# Side-chain recognition between a nanobody and a bacterial organic solvent tolerance-like domain

Target sequence: MESLLRNFLIFTSIFIYFNDQLLANESISFDTNINAPLEVDADKMFIDKIALQGGLSGSVSINQGPLNFRADQMEFTFTNNASMPLIKNLYASNGVVISNQDMTATGNNASYSVNNNEIILLGSVTVVNNYTTLRGDKLLIDLETGAINFIADDNQNKRVKGVLMQSEKKDE

Starting nanobody (VHH): EVQLVESGGGLVQPGRSLTLSCAASGFTYPPRTMGWYRQAPGKQRELVAAIILGEIKYADSVKGRFTISRDNAKNSIYLQMNSLRPEDTALYYCAAFDLSEAKRYWGQGTQVTVSS

In silico complex, binder last:
Amino acid sequence: MESLLRNFLIFTSIFIYFNDQLLANESISFDTNINAPLEVDADKMFIDKIALQGGLSGSVSINQGPLNFRADQMEFTFTNNASMPLIKNLYASNGVVISNQDMTATGNNASYSVNNNEIILLGSVTVVNNYTTLRGDKLLIDLETGAINFIADDNQNKRVKGVLMQSEKKDE
Amino acid sequence: EVQLVESGGGLVQPGRSLTLSCAASGFTYPPRTMGWYRQAPGKQRELVAAIILGEIKYADSVKGRFTISRDNAKNSIYLQMNSLRPEDTALYYCAAFDLSEAKRYWGQGTQVTVSS
Repeated sequence: MESLLRNFLIFTSIFIYFNDQLLANESISFDTNINAPLEVDADKMFIDKIALQGGLSGSVSINQGPLNFRADQMEFTFTNNASMPLIKNLYASNGVVISNQDMTATGNNASYSVNNNEIILLGSVTVVNNYTTLRGDKLLIDLETGAINFIADDNQNKRVKGVLMQSEKKDE
Repeated sequence: EVQLVESGGGLVQPGRSLTLSCAASGFTYPPRTMGWYRQAPGKQRELVAAIILGEIKYADSVKGRFTISRDNAKNSIYLQMNSLRPEDTALYYCAAFDLSEAKRYWGQGTQVTVSS
């Protein structure tokens, strides 16, 4: 009786500790992305400090921590803070790829709203990780949580579709 | 070849209205950012109104009196200028951003003169 009760208490403590670790791991990677500096690589750059607008063209790549943004071209707005100008809205077009170490999303164009901490990817959208391929027309990426949500196209009442693969990928 | 053609300038009395138009052509992709700037004699060129990635921005001095609009089918923008004042007298320029080259293009300008 007493040894079974001790084993139950030890198991309960381990279970609670294990659950806390899982919750912490699920939330960590996404907050780091929004605090990292933006590292930009492009063939051409344009900045207008009066209109608070800029542009990038030619194999544009932006890194923010583990997050990589690629497109042929990008346009952005930024804040009127002389001490710390920050990107406010960004639009990317042609060959858009958004990736980190776990996932890749592709589409025709994307918009990023800093106030909402979200990216909207449009046009022939595909999301891929090791086990999952999802396809749709419109994707919302929440940068605070890392959540990925396909949104129905308002114009045509389309349904969201996806393929979930539950087998381990074998490429050895 | 990229072209921006302004029209609609002229001489008007204070308190009256004008509409400027600008047609864009020759861009590889339709510009997503277009706007109006102005330069008065002896002053620097300043932003008047712009559509920047679908968001509208106005200079404080024209807010509530001027309205920018766009016709996407014609690649054209318009500036409705109401309650005109003598200080609105300037050469008004259309500008459009060429995303594929990350470059801004300018029109030749159209003169607006507000005087009695």

The target is a bacterial organic solvent tolerance-like N-terminal domain-containing protein. The site lies mostly on β-strands, where the target's aromatic Phe46 and Tyr91 sit among its charged Lys44, Asp48 and Glu75 and its polar Gln53, Gln73 and Thr77. Target Ile50 and Ala51 add a nonpolar loop. The nanobody meets this surface with all three complementarity-determining regions (CDRs) and part of its framework.

All structures and outcomes here are computed predictions, untested by experiment. Each mutant is built on, and compared with, the working design, meaning the best design up to that point. Numbering is sequential along each chain and follows no antibody scheme. Residues belong to the binder unless marked as the target's.

## 1. Ile52Ala and Ser100Thr

The Ile52Ala/Ser100Thr mutant is predicted to engage the target less strongly than the starting design. Ile52 in CDR2 rests against target Ala51, Gln53 and Thr77, whereas Ser100 in CDR3 only grazes target Ser57 and Gln73. The mutant cannot be placed reliably, but the loss of nonpolar bulk at position 52 seems the likelier cause.

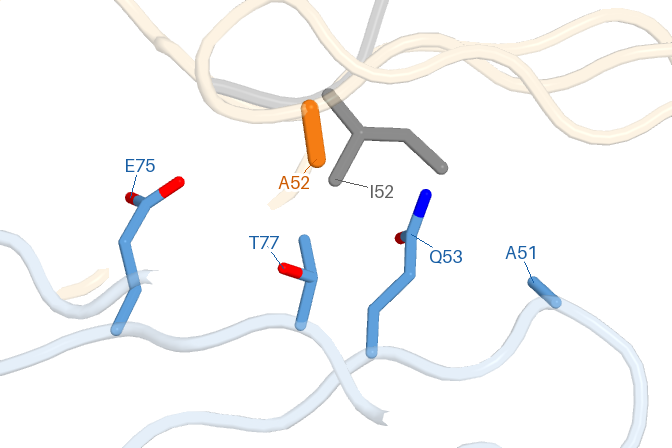
Ile52Ala, with the old side chain gray, the new one orange, and target Ala51, Gln53, Glu75 and Thr77 blue. Each close-up shows one of several predicted models, with close polar atoms joined by dashes; a bond that most other predictions lack is treated as absent in the text.

## 2. Arg32Gly and Arg104Val

Together, Arg32Gly and Arg104Val greatly destabilize the modelled complex. Arg32 in CDR1 lies against target Tyr91. Arg104 in CDR3 covers target Phe46, forms a salt bridge with target Asp48 and hydrogen-bonds to target Gln53. Neither replacement has arginine's reach or polar tip, which may explain the loss, although the mutant's binding geometry is uncertain.

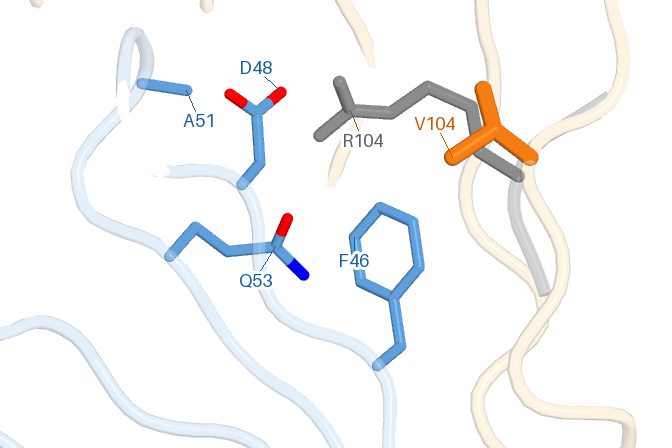
Arg104Val laid onto the earlier design's pose, beside target Phe46, Asp48, Ala51 and Gln53.

## 3. Ile52Ser and Arg104His

With Ile52Ser and Arg104His, predicted binding comes out far weaker than for the working design. No dependable structure emerges, so any explanation rests on the original contacts. Serine offers little surface to target Ala51, Gln53 and Thr77. Histidine, shorter than arginine and mostly uncharged, is unlikely to preserve the salt bridge to target Asp48.

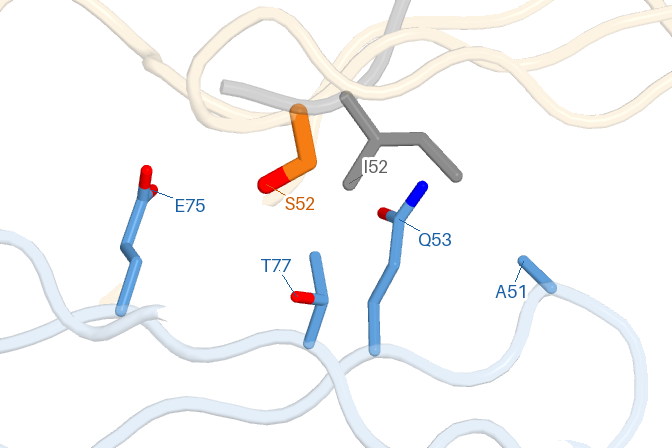
Ile52Ser beside target Ala51, Gln53, Glu75 and Thr77.

## 4. Leu53Phe and Glu55Asp

The pair Leu53Phe and Glu55Asp is predicted to underperform the working design by a wide margin. In CDR2, Leu53 fits against target Glu75, Phe76 and Tyr91, and Glu55 hydrogen-bonds to target Asn89. A rigid ring may not fit where leucine does, and aspartate may fall short of its partner. The mutant's placement is too doubtful to check either idea.

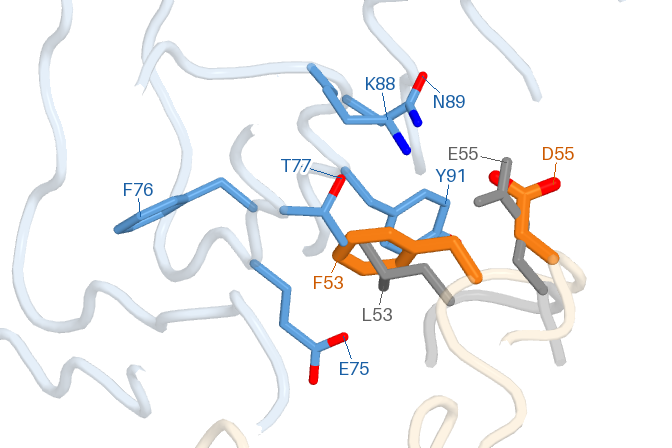
Leu53Phe and Glu55Asp near target Glu75, Phe76, Asn89 and Tyr91.

## 5. Thr33Arg and Lys57Phe

The Thr33Arg/Lys57Phe mutant is expected to engage the target far less strongly than the working design. Thr33 in CDR1 hydrogen-bonds to target Glu75, and Lys57 in CDR2 to the backbone of target Ile50. A phenylalanine side chain cannot make the latter bond, and arginine may be too long for threonine's space. The new contacts are unknown, since the model settles on no clear arrangement.

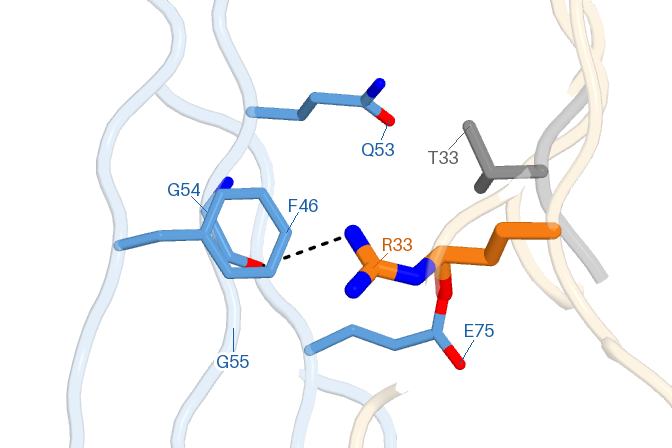
Thr33Arg among target Phe46, Gln53, Gly54, Gly55 and Glu75.

## 6. Thr33Asn and Phe97Val

Thr33Asn with Phe97Val stabilizes the predicted complex, and both substitutions enter the working design. Asn33 keeps the hydrogen bond to target Glu75 and adds one to target Gln53, as suits an amide that can both donate and accept. In CDR3, Phe97 spans target Phe46, Gly55 and Glu75, while the smaller Val97 touches only target Phe46.

Elsewhere, Arg32 gains a salt bridge with target Glu75, and framework Tyr37 settles against target Ile50 and Ala51. The hydrogen bonds from Tyr29 to target Asn94 and from Arg104 to target Gln53 are lost, as is the contact of Leu99 with target Tyr91. Removing the ring may free target Glu75 for polar partners, but neither substitution can be credited alone.

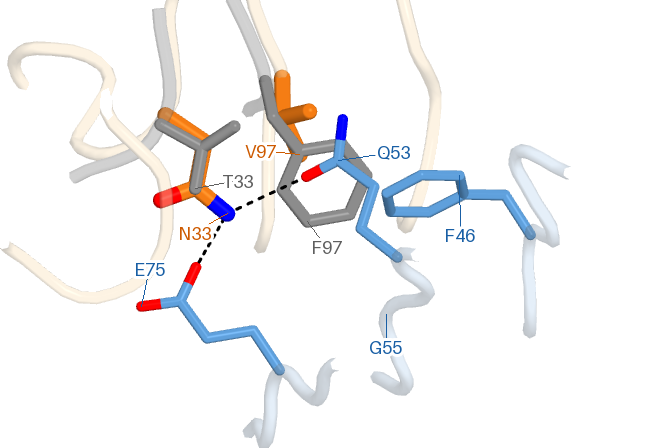
Phe97Val and Thr33Asn with target Phe46, Gln53, Gly55 and Glu75.

## 7. Arg32Lys and Ala102Leu

With Arg32Lys and Ala102Leu, computed binding is far weaker than for the working design. Arg32 now pairs with target Glu75 while lying against target Tyr91, a double role that suits its flat guanidinium group. Ala102 in CDR3 nestles against target Lys44, Met45 and Leu56. Lysine may fail in that double role, or branched leucine may crowd the strands, but there is no trustworthy mutant structure to tell.

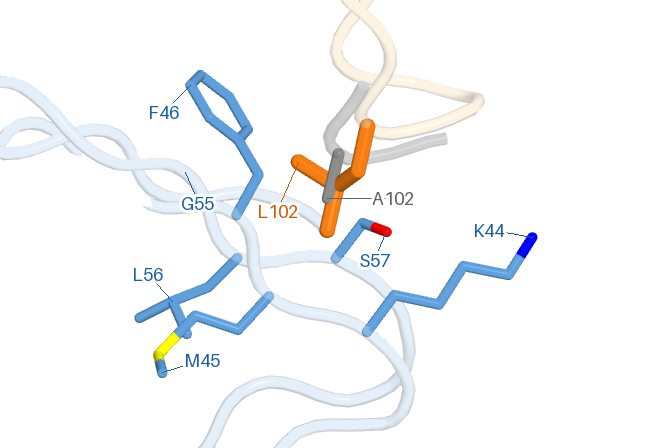
Ala102Leu beside target Lys44, Met45, Phe46 and Leu56.

## 8. Ala102Met and Arg104Gln

The combination of Ala102Met and Arg104Gln is predicted to outperform the working design, and it is carried forward. Flexible, unbranched Met102 retains alanine's contacts and extends to target Phe46, Gly55 and Ser57. Gln104 stays against target Phe46 and replaces the salt bridge to target Asp48 with a hydrogen bond, so a positive charge appears dispensable here.

Ile52 also gains contact with target Thr77, while Leu99 leaves target Met74 and Ser100 loses a backbone hydrogen bond to target Ser57. Either substitution, or both, could account for the improvement.

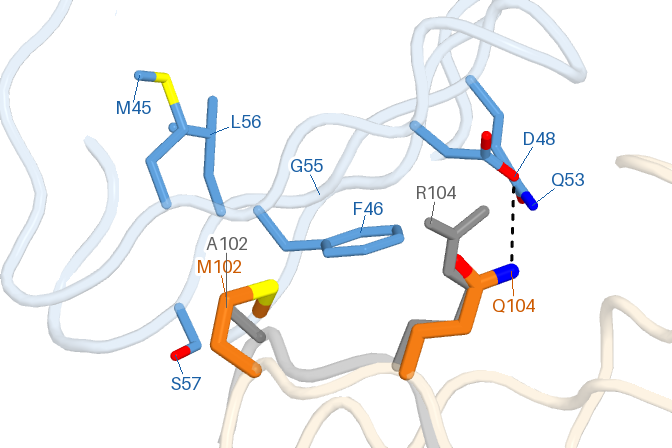
Ala102Met and Arg104Gln with target Met45, Phe46, Asp48, Gly55, Leu56 and Ser57.

## 9. Arg32Lys and Val97Ile

In the model, the Arg32Lys/Val97Ile mutant engages the target less strongly than the working design. Lys32 merely brushes target Glu75 and Tyr91, giving up arginine's salt bridge and packing. Ile97 keeps its contact with target Phe46 and adds target Gln53. The contacts therefore point to position 32, where charge alone seems insufficient.

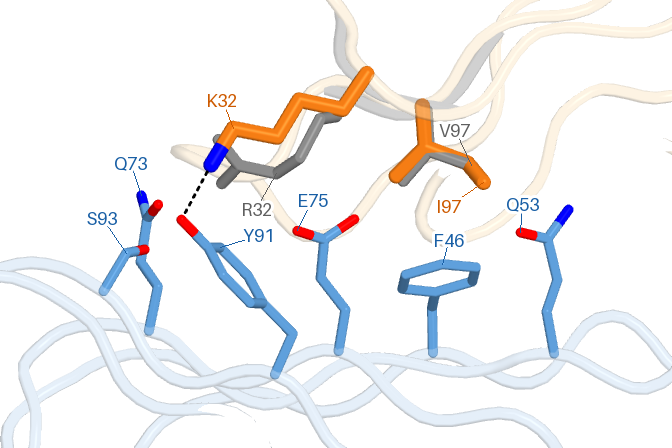
Arg32Lys and Val97Ile near target Phe46, Gln53, Glu75 and Tyr91.

## 10. Asn33Arg and Ser100Gly

Asn33Arg and Ser100Gly sharply destabilize the computed complex. The local contacts do not explain this: Arg33 still hydrogen-bonds to target Gln53, reaches the backbone of target Gly54 and forms a salt bridge with target Glu75. Position 100 stays at the fringe of the interface.

The cost may lie with the neighbours, since Arg32 parts from target Tyr91, Ile52 from target Thr77 and Leu53 from target Phe76. Glycine may also loosen CDR3.

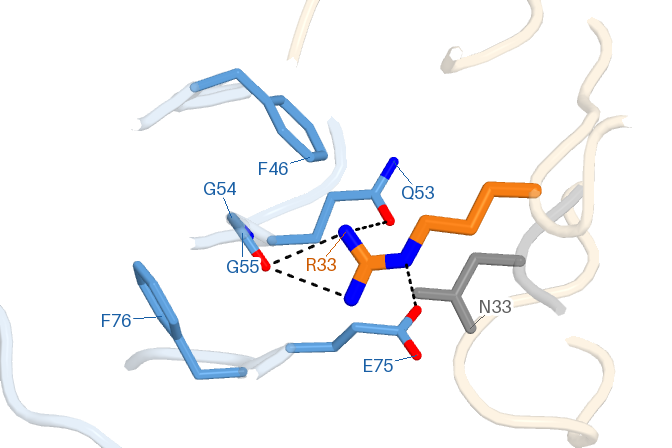
Asn33Arg among target Gln53, Gly54, Glu75 and Phe76.

## 11. Leu53Asp and Glu101His

With Leu53Asp and Glu101His, predicted binding falls far below that of the working design. Leu53 covers target Glu75, Phe76, Thr77, Asn89 and Tyr91, a patch that Asp53 hardly reaches. In CDR3, His101 gives up glutamate's faint contact with target Lys44.

Packing is also lost between framework Leu47 and target Ala51, Ile52 and target Thr77, and Gln104 and target Phe46. The probable main cause is the exchange of a well-seated nonpolar group for a carboxylate near target Glu75.

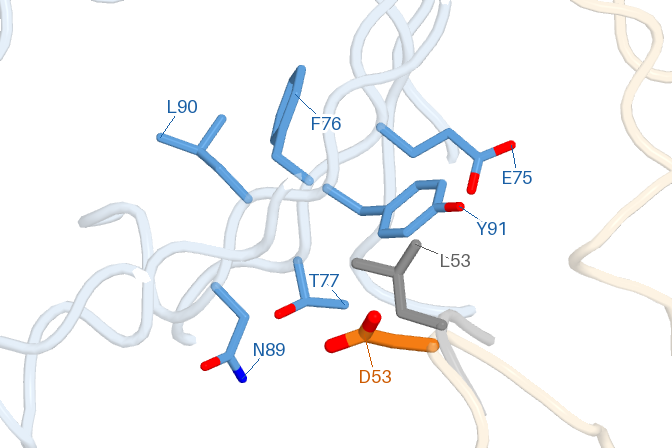
Leu53Asp beside target Glu75, Phe76, Thr77, Asn89 and Tyr91.

## 12. Val97Leu and Leu99Ile

The pair Val97Leu and Leu99Ile roughly matches the working design in the predictions and is not retained. Leu97 meets target Phe46 as valine does. Ile99 in CDR3 keeps leucine's contact with target Glu75 but loses target Gln73. Gln104 gains a hydrogen bond to target Gln53, while Leu53 slips off target Thr77. These small shifts may cancel.

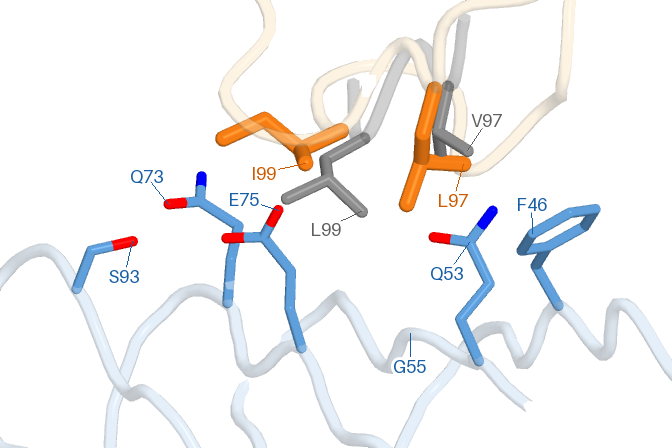
Leu99Ile and Val97Leu with target Phe46, Gln53, Gln73 and Glu75.

## 13. Arg32Asn and Met102Asp

The Arg32Asn/Met102Asp mutant is predicted to hold the target far less strongly than the working design. Asn32 hydrogen-bonds to target Glu75 but lacks the salt bridge and the contact with target Tyr91. Asp102 bonds to the backbone of target Met45 and Phe46 but leaves target Gly55, Leu56 and Ser57, although Leu99 picks up target Gly55. The new bonds probably cannot repay the loss of arginine and the cost of stripping water from a carboxylate.

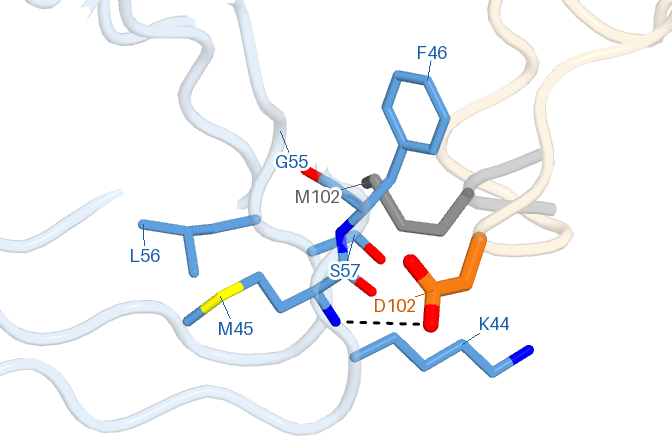
Met102Asp with target Lys44, Met45, Phe46, Gly55, Leu56 and Ser57.

## 14. Leu99Ile and Met102Ala

Leu99Ile with Met102Ala stabilizes the modelled complex, and this mutant becomes the working design. Ile99 retains target Gln73 and Glu75 and adds target Gly55. Ala102 returns to its smaller footprint on target Lys44, Met45 and Leu56. Hydrogen bonds reappear between Tyr29 and target Asn94 and between the Ser100 backbone and target Ser57.

A small residue at 102 may let CDR3 seat more closely, though the two effects are not separated. Methionine's broader contact seems unnecessary, which hints that Arg104Gln contributes to the gain in mutant 8.

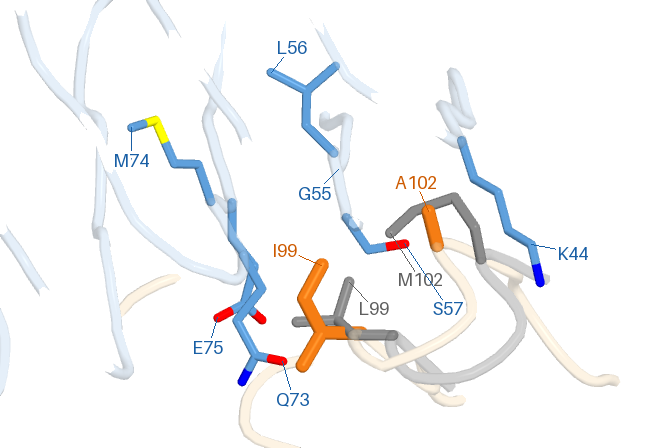
Met102Ala and Leu99Ile near target Lys44, Gly55, Leu56, Ser57, Gln73 and Glu75.

## 15. Tyr29Thr and Glu55His

With Tyr29Thr and Glu55His, computed binding comes out about equal to that of the working design, which stays in place. Tyr29 in CDR1 leans on target Gln73 and hydrogen-bonds to target Asn94, while Glu55 only skims target Asn89. Neither replacement makes a lasting contact, suggesting that these peripheral interactions contribute little.

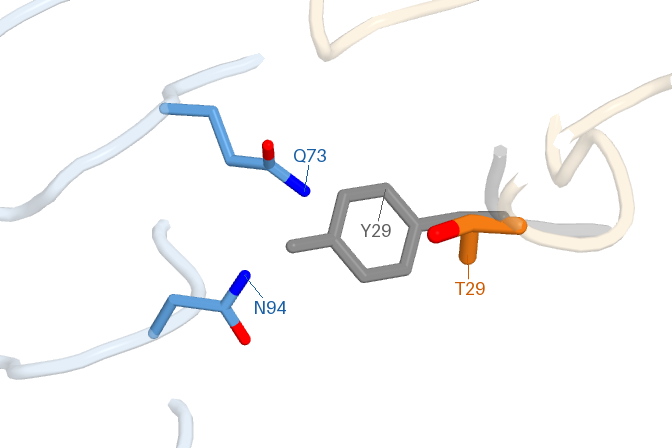
Tyr29Thr beside target Gln73 and Asn94.

## The final design and the preferences of the site

Mutant 14 is the best of the series, with predicted binding far better than that of the starting design. It differs from the start by Thr33Asn, Phe97Val, Leu99Ile and Arg104Gln.

Final sequence: EVQLVESGGGLVQPGRSLTLSCAASGFTYPPRNMGWYRQAPGKQRELVAAIILGEIKYADSVKGRFTISRDNAKNSIYLQMNSLRPEDTALYYCAAVDISEAKQYWGQGTQVTVSS

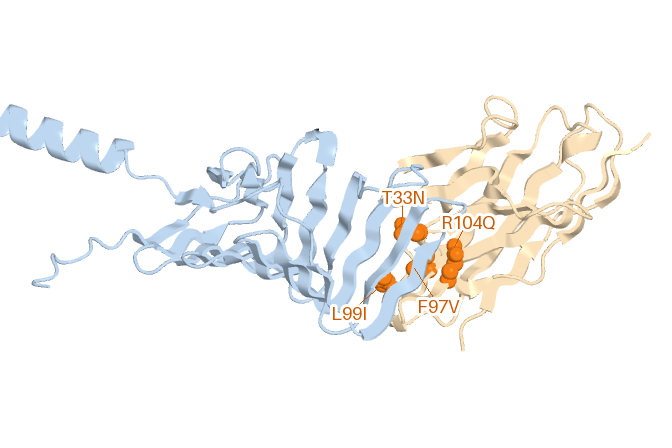
The whole final complex, with the target pale blue, the binder pale orange, and side chains that differ from the start as orange spheres.

Because every mutant carries two substitutions, preferences at single positions are inferences. Around target Glu75, the predictions favor arginine at 32, which also lies against target Tyr91, and a compact amide at 33, which also bonds to target Gln53. In CDR2 they favor aliphatic side chains, with Ile52 against target Gln53 and Thr77 and Leu53 on the patch around target Phe76 and Tyr91. Lys57 and framework Tyr37, Arg45 and Leu47 hold the target's Ile50–Ala51 loop, although the framework is never varied.

In CDR3, the predictions favor a modest aliphatic residue at 97 against target Phe46, isoleucine at 99 together with alanine at 102, and a long polar side chain such as glutamine at 104 to reach target Asp48. Methionine is also accommodated at 102, and positions 29 and 55 appear permissive.

The predictions argue against replacing Arg32, even with lysine, and against shrinking Ile52. They also disfavor arginine at 33, phenylalanine or aspartate at 53, leucine or aspartate at 102, and valine or histidine at 104. Overall, they favor side chains that fit their space and preserve their neighbours' packing over those that simply add contacts.